# Designing a minibinder against a Veg family protein from Bacillota

Target sequence, possibly one domain of the protein: MRKAKLQLEAVKAALEKMRGEYVVMNINRGRNKFERAEGVLTDLYPSIFTVVSDGKVTSYSYNDILSRNIRFCAKK

Starting binder, 89 residues: QEINFFIFFLFKGDKKDAEYFYNTFLKQYMPDSQKESYLEFMKELKKEYPKFKSDDEIKEYMKEFFKKNGKGEALEVFEDFFEGIRLLQ

This is the structural model for those sequences.
């Protein structure tokens, strides 16, 4: 069984359930720099997903979730 | 509570979400005759959900089902999927 492939598919499936929802992410930019990003999760592509905030589209890689560089924060 | 993505994934809907998970991830690792048992188990899990204090308790509850009803790889597939969902947190 391919653990990494299953984990990627799990991430994609969870994000598909979150399409159209407002999400909040904590992003590790390296060198202990962490940034908060938020917006509506809109589109899922084979290797990236998009978040829209204030009309601006930002792309993120699923691999950054797998490496824990992007973590999603709890909804209230 | 921090993000509970496993619960969100499994319980946002109902039977349809349980069927999606089964058809997408489990069916190739379980006998076809086990689909109804799985769906009934997920129905019971939804009723039991308020009793759990963490995703780990839910994970252990579900592992018992796969130990009793799965074939070799089904438990491992479930565990890898669960940990994949946890990576979102």
């Amino acid at each position: 069984m391919r653990k990494a492939k299953l984990q990627l598919e799990a991430v994609k499936a969870a994000l598909e359930k979150m399409r159209g929802e407002y999400v909040v992410m904590n992003i590790n930019r390296g060198r202990n720099k962490f940034e908060r990003a938020e917006g509506v999760l809109t589109d899922l592509y084979p290797s990236i997903f998009t978040v829209v905030s204030d009309g601006k589209v930002t792309s993120y890689s699923y691999n950054d979730i797998l490496s824990r560089n992007i973590r999603f924060c709890a909804k209230k | 509570q921090e993000i509970n993505f496993f619960i969100f994934f499994l319980f946002k809907g109902d039977k349809k979400d349980a069927e999606y998970f089964y058809n997408t991830f489990l069916k190739q690792y379980m006998p076809d005759s086990q689909k109804e048992s799985y769906l009934e188990f997920m129905k019971e899990l939804k009723k039991e959900y308020p009793k759990f204090k963490s995703d780990d308790e839910i994970k252990e509850y579900m592992k018992e089902f796969f130990k009793k009803n799965g074939k070799g790889e089904a438990l491992e597939v479930f565990e890898d999927f669960f940990e994949g969902i946890r990576l979102l947190q």

The site follows a target helix from K3 to M18, with charged side chains flanking a nonpolar strip that includes L6, A10 and A14. Beside it lie I65, L66, the loop residue R68 and a strand carrying F72. The binder lays its helices 1, 2 and 5 across this surface, with its own L87 and L88 reaching the patch around target L66 and F72.

All structures and binding effects described here are computed, not measured. Each mutant is made from the running best and compared with it, beginning with the starting binder.

## Along the target helix

The first mutant combines D17L and F25M in binder helix 2, where D17 forms a salt bridge with target K17 and F25 rests on target L6 and E9. By the model, it is far less likely to bind. No reliable complex emerges. Leucine cannot keep the salt bridge and methionine lacks the flat ring, so either change could be responsible.

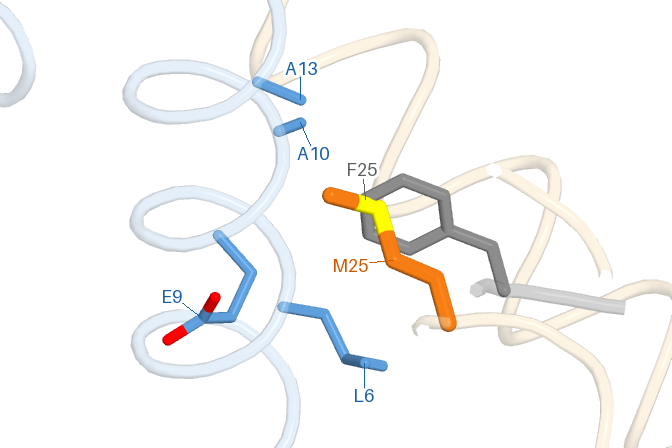
F25M beside target L6, E9, A10 and A13, with the old side chain in gray, the new one in orange and target residues in blue. These views use one predicted model apiece and draw its polar contacts as dashes; a bond that most other predictions lack is treated as absent in the text.

Next, F25Y adds a hydroxyl to that ring, while D80Y replaces a helix 5 aspartate lying against target K3 and L6. Predicted binding is reduced. Y25 shifts to target A13, binder Y29 takes up L6 and E9, and Y80 keeps the aspartate's neighbours. Losing a negative charge near the lysine may matter, although the two changes cannot be separated.

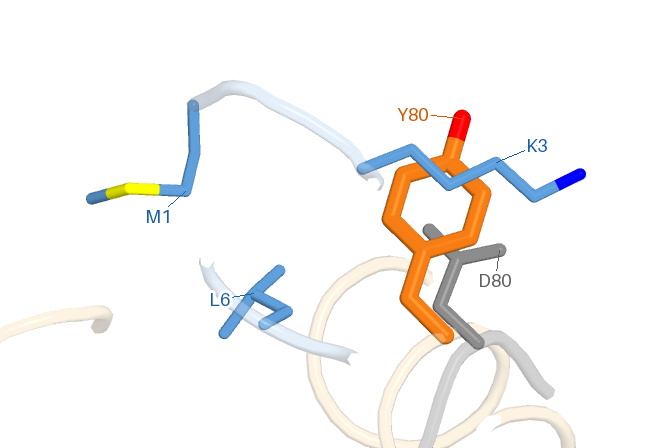
D80Y with target M1, K3 and L6.

D80E lengthens the same acidic side chain, accompanied by Q1H and E2Q at the binder's N-terminus. Q1 has no lasting target contact, and E2 only grazes target A74. The combination is predicted to be beneficial, and all three changes enter the running best. E80 still lies against target K3 and L6 and adds a hydrogen bond to Q7, while H1 and Q2 stay clear of the target. The extra methylene plausibly brings the carboxylate within reach of Q7, though D80E is never tried alone.

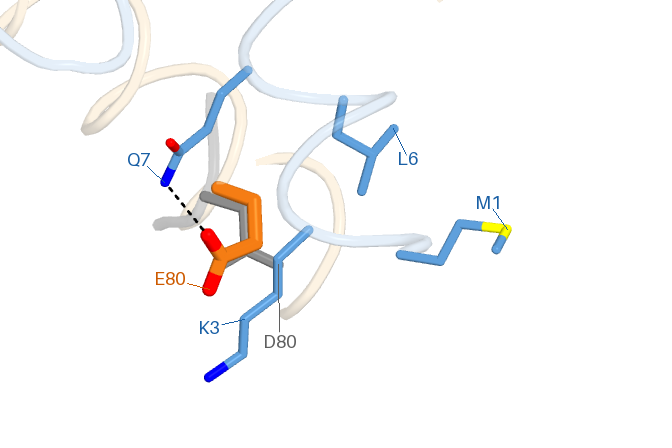
D80E with target M1, K3, L6 and Q7.

## The R68 loop and the K17 end of the helix

F25Y now comes with E73R and L87F. In the running best, F25 touches target E9 and A13, and E73 forms a salt bridge with target R2. L87 sits against target L66 and R68, with a backbone hydrogen bond to R68. Predicted binding falls sharply. Y25 gains a hydrogen bond to target E16, but R73 trades the salt bridge for contact with target M1, and F87 loses the backbone bond. Those losses may outweigh the gain.

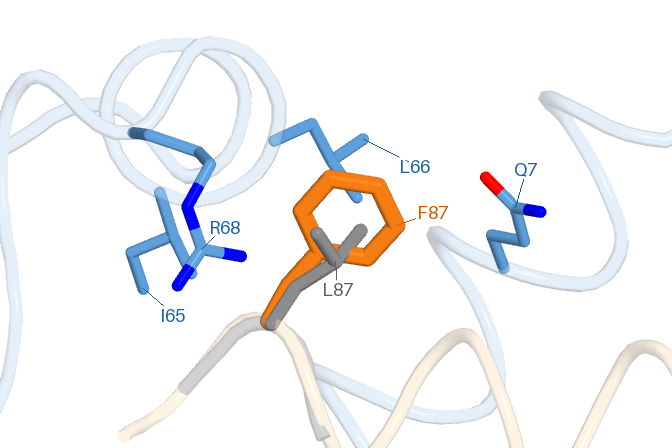
L87F with target Q7, I65, L66 and R68.

K12A trims a binder loop lysine that has no persistent contact with the target. This single change is predicted to be strongly deleterious. A12 makes no contact either, but elsewhere binder L88 loses target V11 and L15, and binder F5 loses target K75, while binder F21 and Y29 gain contacts along the target helix. The effect appears indirect, perhaps through the loop's influence on how the helices sit.

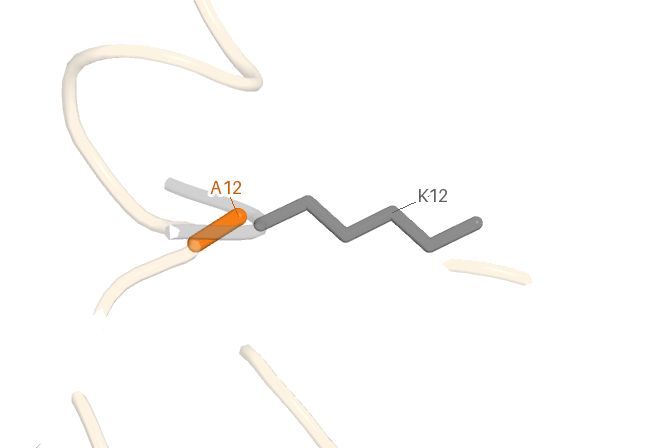
K12A, with no target residue near enough to draw.

In binder helix 1, F9I replaces a ring that lies over target K17 and M18. Predicted binding is improved, and the change is kept. I9 holds both contacts and binder F6 gains target A14, although binder F81 loses target A13. A compact branched side chain seems sufficient to cover the methionine and the lysine's hydrocarbon stem, and it may let helix 1 settle closer.

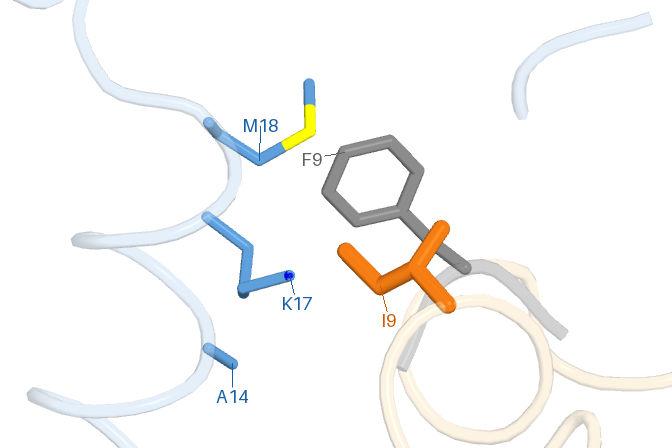
F9I with target A14, K17 and M18.

## Helix 5 across Q7 and A10

The next mutant pairs I3L, at a binder loop position away from the target, with F81Y, whose original ring covers target A10. The model finds it much less likely to bind. Y81 still touches A10 and L3 makes no contact. Binder I9 gains target A14 and binder K12 forms a salt bridge with target E21, but binder F6 loses A14 and M18. A hydroxyl may be awkward over the nonpolar A10 surface, yet I3L could also be at fault.

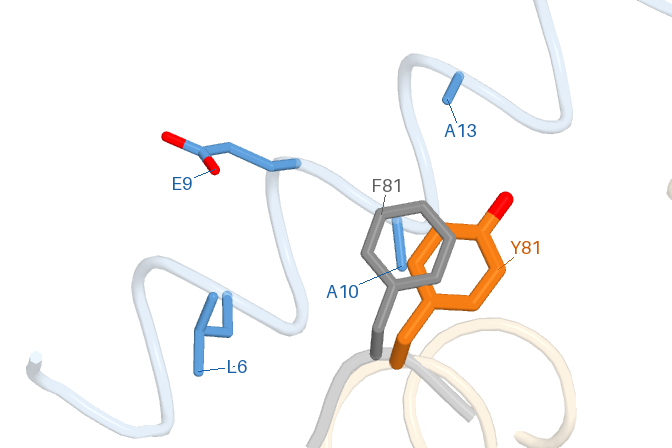
F81Y with target L6, E9, A10 and A13.

F81Y is then combined with K51S and R86M. Binder K51 in helix 3 is outside the interface, and R86 just brushes target R68. Here too, predicted binding is greatly reduced. Contacts at the changed positions stay much the same, but helix 1 rearranges: binder I9 and L10 gain backbone hydrogen bonds to target K17, while F5 and F6 lose hydrophobic contacts. Tyrosine is common to both mutants, which raises suspicion without isolating it.

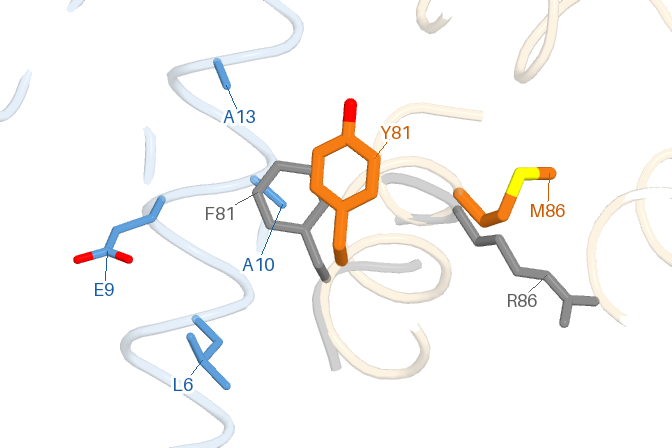
The F81Y and R86M mutant, with target L6, E9, A10 and A13.

E80R reverses the charge on the binder residue that touches target K3 and L6 and hydrogen-bonds to Q7. The predicted effect is severely deleterious, and the model cannot place the binder with confidence. Repulsion from K3 and loss of the hydrogen-bond acceptor are likely reasons, consistent with the earlier results for aspartate, glutamate and tyrosine.

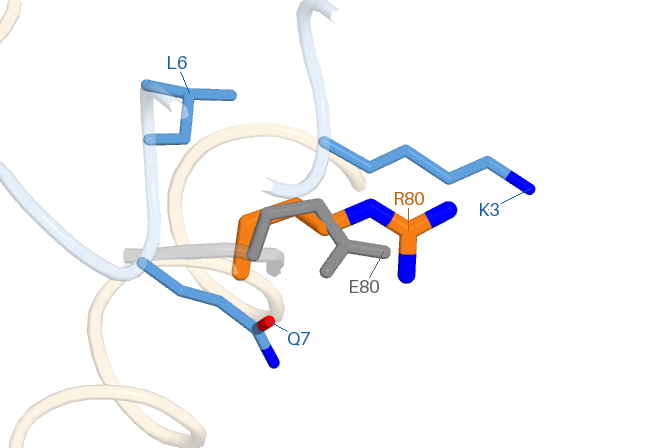
E80R with target K3, L6 and Q7.

I9L, V77A and F81H alter three hydrophobic contacts at once: I9 on target K17 and M18, V77 on target M1 and L6, and F81 on target A10. This mutant is far less likely to bind, by the model, and has no dependable docked arrangement. Alanine offers less surface and histidine is more polar, which could weaken the nonpolar strip. The share due to leucine's different branching is unknown.

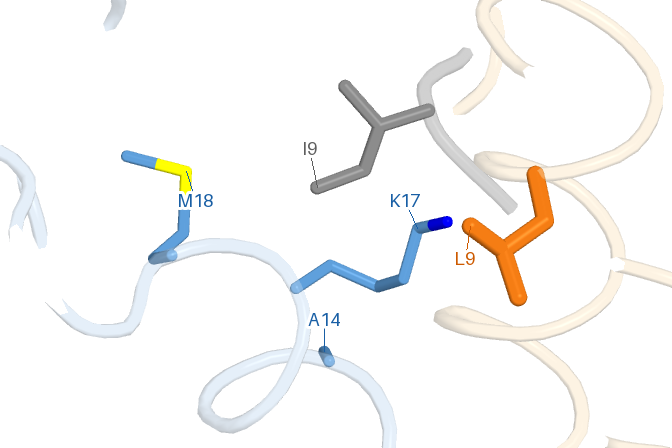
I9L overlaid on the earlier design's pose, with target A14, K17 and M18.

## The rim and the patch around L66 and F72

Q28K changes a binder loop residue with no stable target contact, and R86M again replaces the arginine that skims target R68. Predicted binding declines. K28 forms a salt bridge with target E9, and M86 makes a backbone hydrogen bond to R68. Both look favorable, so the contacts do not explain the result.

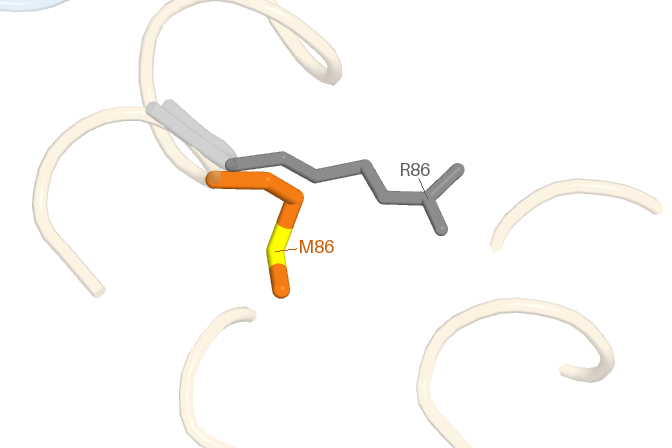
R86M, with no target residue within drawing range.

F6M and Q89V affect opposite ends of the binder chain. F6 spans target A14, M18 and F72, while the terminal Q89 rests on target A74. Together they are predicted to be deleterious. V89 makes a backbone hydrogen bond to target R68, but M6 keeps none of the ring's contacts. Flexible methionine may fill the space between the target's helix and strand less well, though its effect is not isolated.

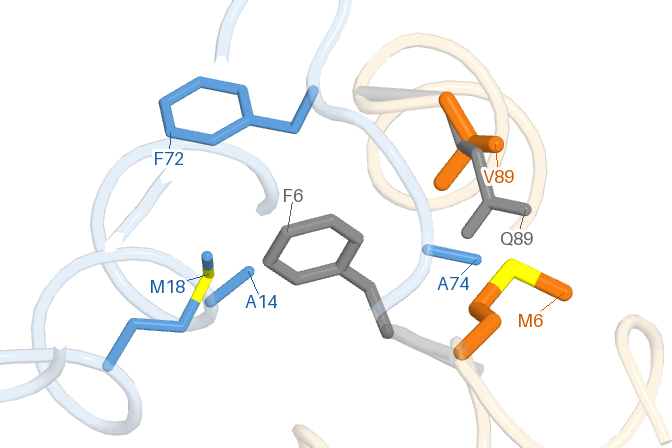
Q89V and F6M with target A14, M18, F72 and A74.

Another mutant carries Q2M, D17M and L87I. Binder Q2 is clear of the target, D17 pairs with target K17, and L87 holds target L66 and R68. The model rates it less likely to bind. M2 grazes target A74, M17 touches K17 without a salt bridge, and I87 keeps its neighbours but loses the backbone hydrogen bond to R68. Either missing polar interaction could account for the drop.

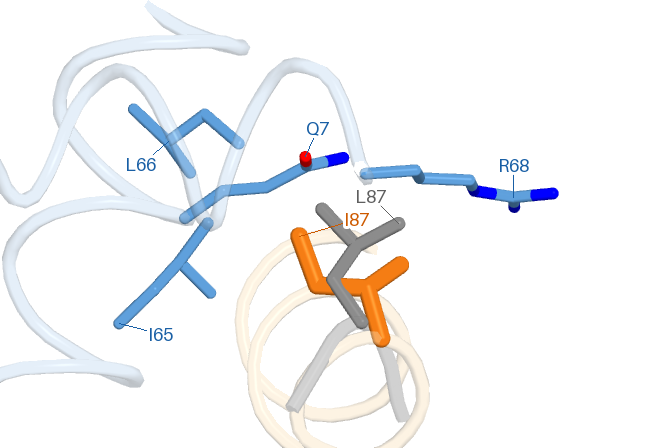
L87I with target Q7, I65, L66 and R68.

V77I, E80Y and L87N all fall in helix 5, whose original residues meet target M1 and L6, then K3, L6 and Q7, then L66 and R68, respectively. Predicted binding is much reduced, with no trustworthy complex to inspect. Removing the acid near K3 and putting a polar amide against L66 are both plausible costs.

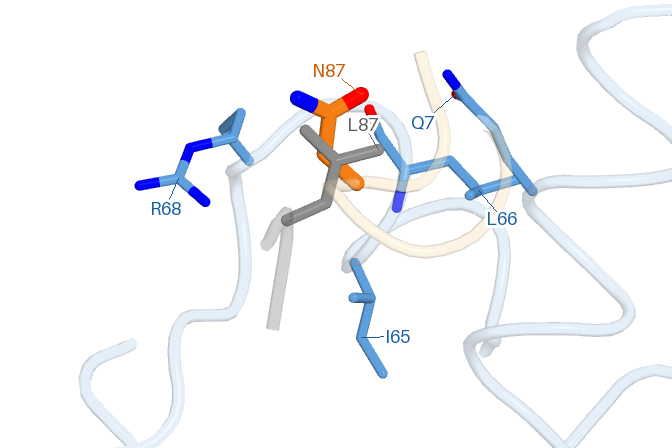
L87N overlaid on the earlier design's pose, with target Q7, I65, L66 and R68.

F25M, replacing the ring on target E9 and A13, is paired with E83L, replacing a binder glutamate in marginal contact with target Q7. The pair is predicted to be highly deleterious. As with the earlier F25M mutant, the binder's placement is uncertain. That suggests the ring matters, although both mutants also exchange an acid for leucine.

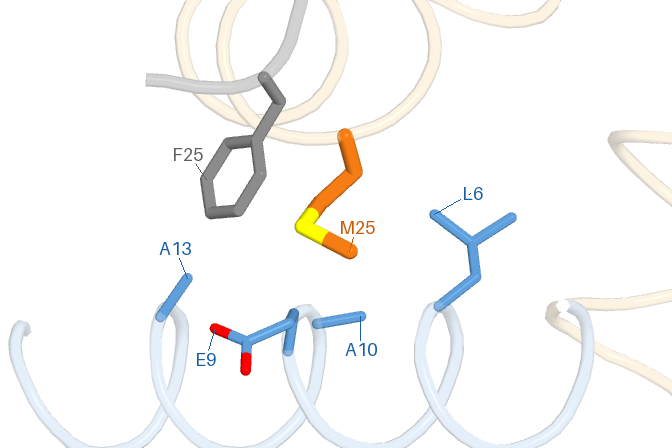
F25M with target L6, E9, A10 and A13.

L87Y alone puts a phenol in place of the leucine against target L66 and R68. Predicted binding drops steeply. Y87 retains both neighbours and the backbone hydrogen bond, and even reaches target Q7, so lost contacts are not the explanation. The site may prefer leucine's particular shape, which would also fit the phenylalanine, isoleucine and asparagine mutants.

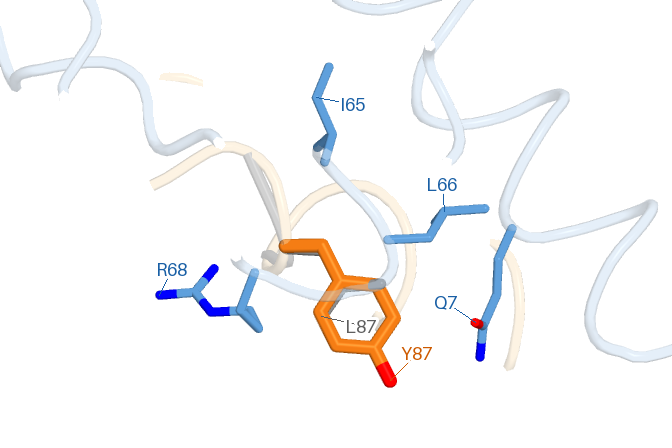
L87Y with target Q7, I65, L66 and R68.

## The nonpolar strip and the binder's outer positions

F5V and F81V each shrink a binder ring, F5 touching target M18 and K75, and F81 touching target A10. By the model, this mutant is more likely to bind, and it becomes the running best. V5 leaves the interface, while V81 contacts both target L6 and A10. Binder F6 gains target L15, and binder Y20 rests on target A13 and hydrogen-bonds to its backbone. Less bulk may allow a closer fit, but the credit belongs to the pair.

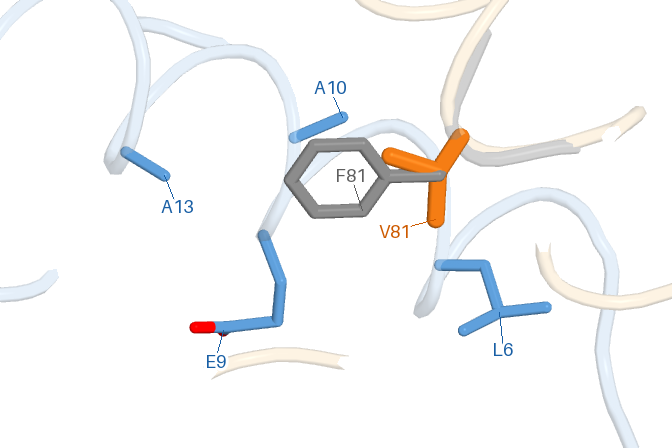
F81V with target L6, E9, A10 and A13.

I3L is combined with E19I in helix 2, and neither original binder residue has a sustained target contact. Predicted binding is sharply reduced. The new residues also stay off the target, yet binder F6 loses target L15 and binder I85 loses target A14. A shift within the binder is possible. Since I3L also accompanied F81Y, it further clouds the blame in that earlier mutant.

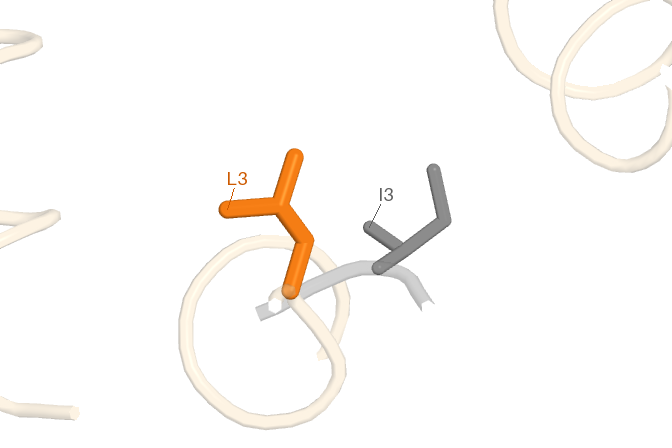
I3L, with no target residue close enough to show.

## What the target wants

The best design overall carries Q1H, E2Q, F5V, F9I, D80E and F81V. Its modelled interface is confident, and its predicted binding is greatly improved over the start.

Final sequence: HQINVFIFILFKGDKKDAEYFYNTFLKQYMPDSQKESYLEFMKELKKEYPKFKSDDEIKEYMKEFFKKNGKGEALEVFEEVFEGIRLLQ

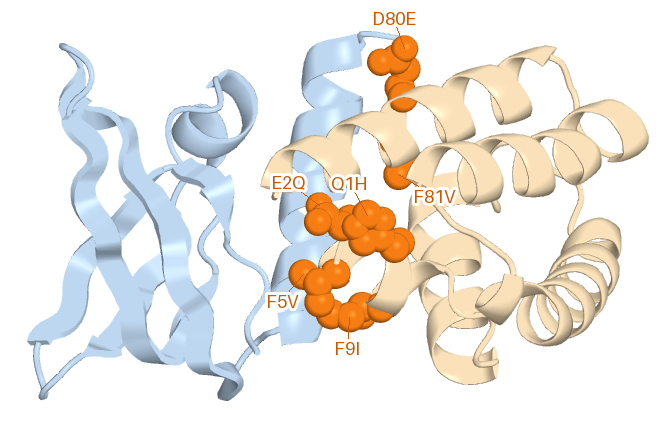
The whole final complex, with the target in pale blue, the binder in pale orange and side chains that differ from the start as orange spheres.

The predictions favor closely fitted hydrophobic cover along the target helix. Binder V77, V81 and I85 follow target L6, A10 and A14, while binder I9 and L10 cover the stretch from A14 to M18. Compact aliphatic residues suit position 9 and, alongside V5, position 81. Phenylalanine remains favored at binder positions 6 and 25, though neither is changed alone.

Near the target's strand, the model favors leucine at 87, against target L66 and R68. Binder L88, never varied, contacts target V11, L15, I65 and F72 and makes a backbone hydrogen bond with F72. The favored polar partners are binder E80 beside target K3 and Q7, binder D17 opposite target K17, and binder Y20 at the backbone of target A13.

The clearest things to avoid, by these predictions, are arginine at 80, tyrosine at 87 and alanine in place of binder K12. Methionine at 25, polar rings at 81 and loss of the acid at 17 are suspect on combined changes only. Positions away from the target are not necessarily free to vary, and an added contact does not ensure better predicted binding.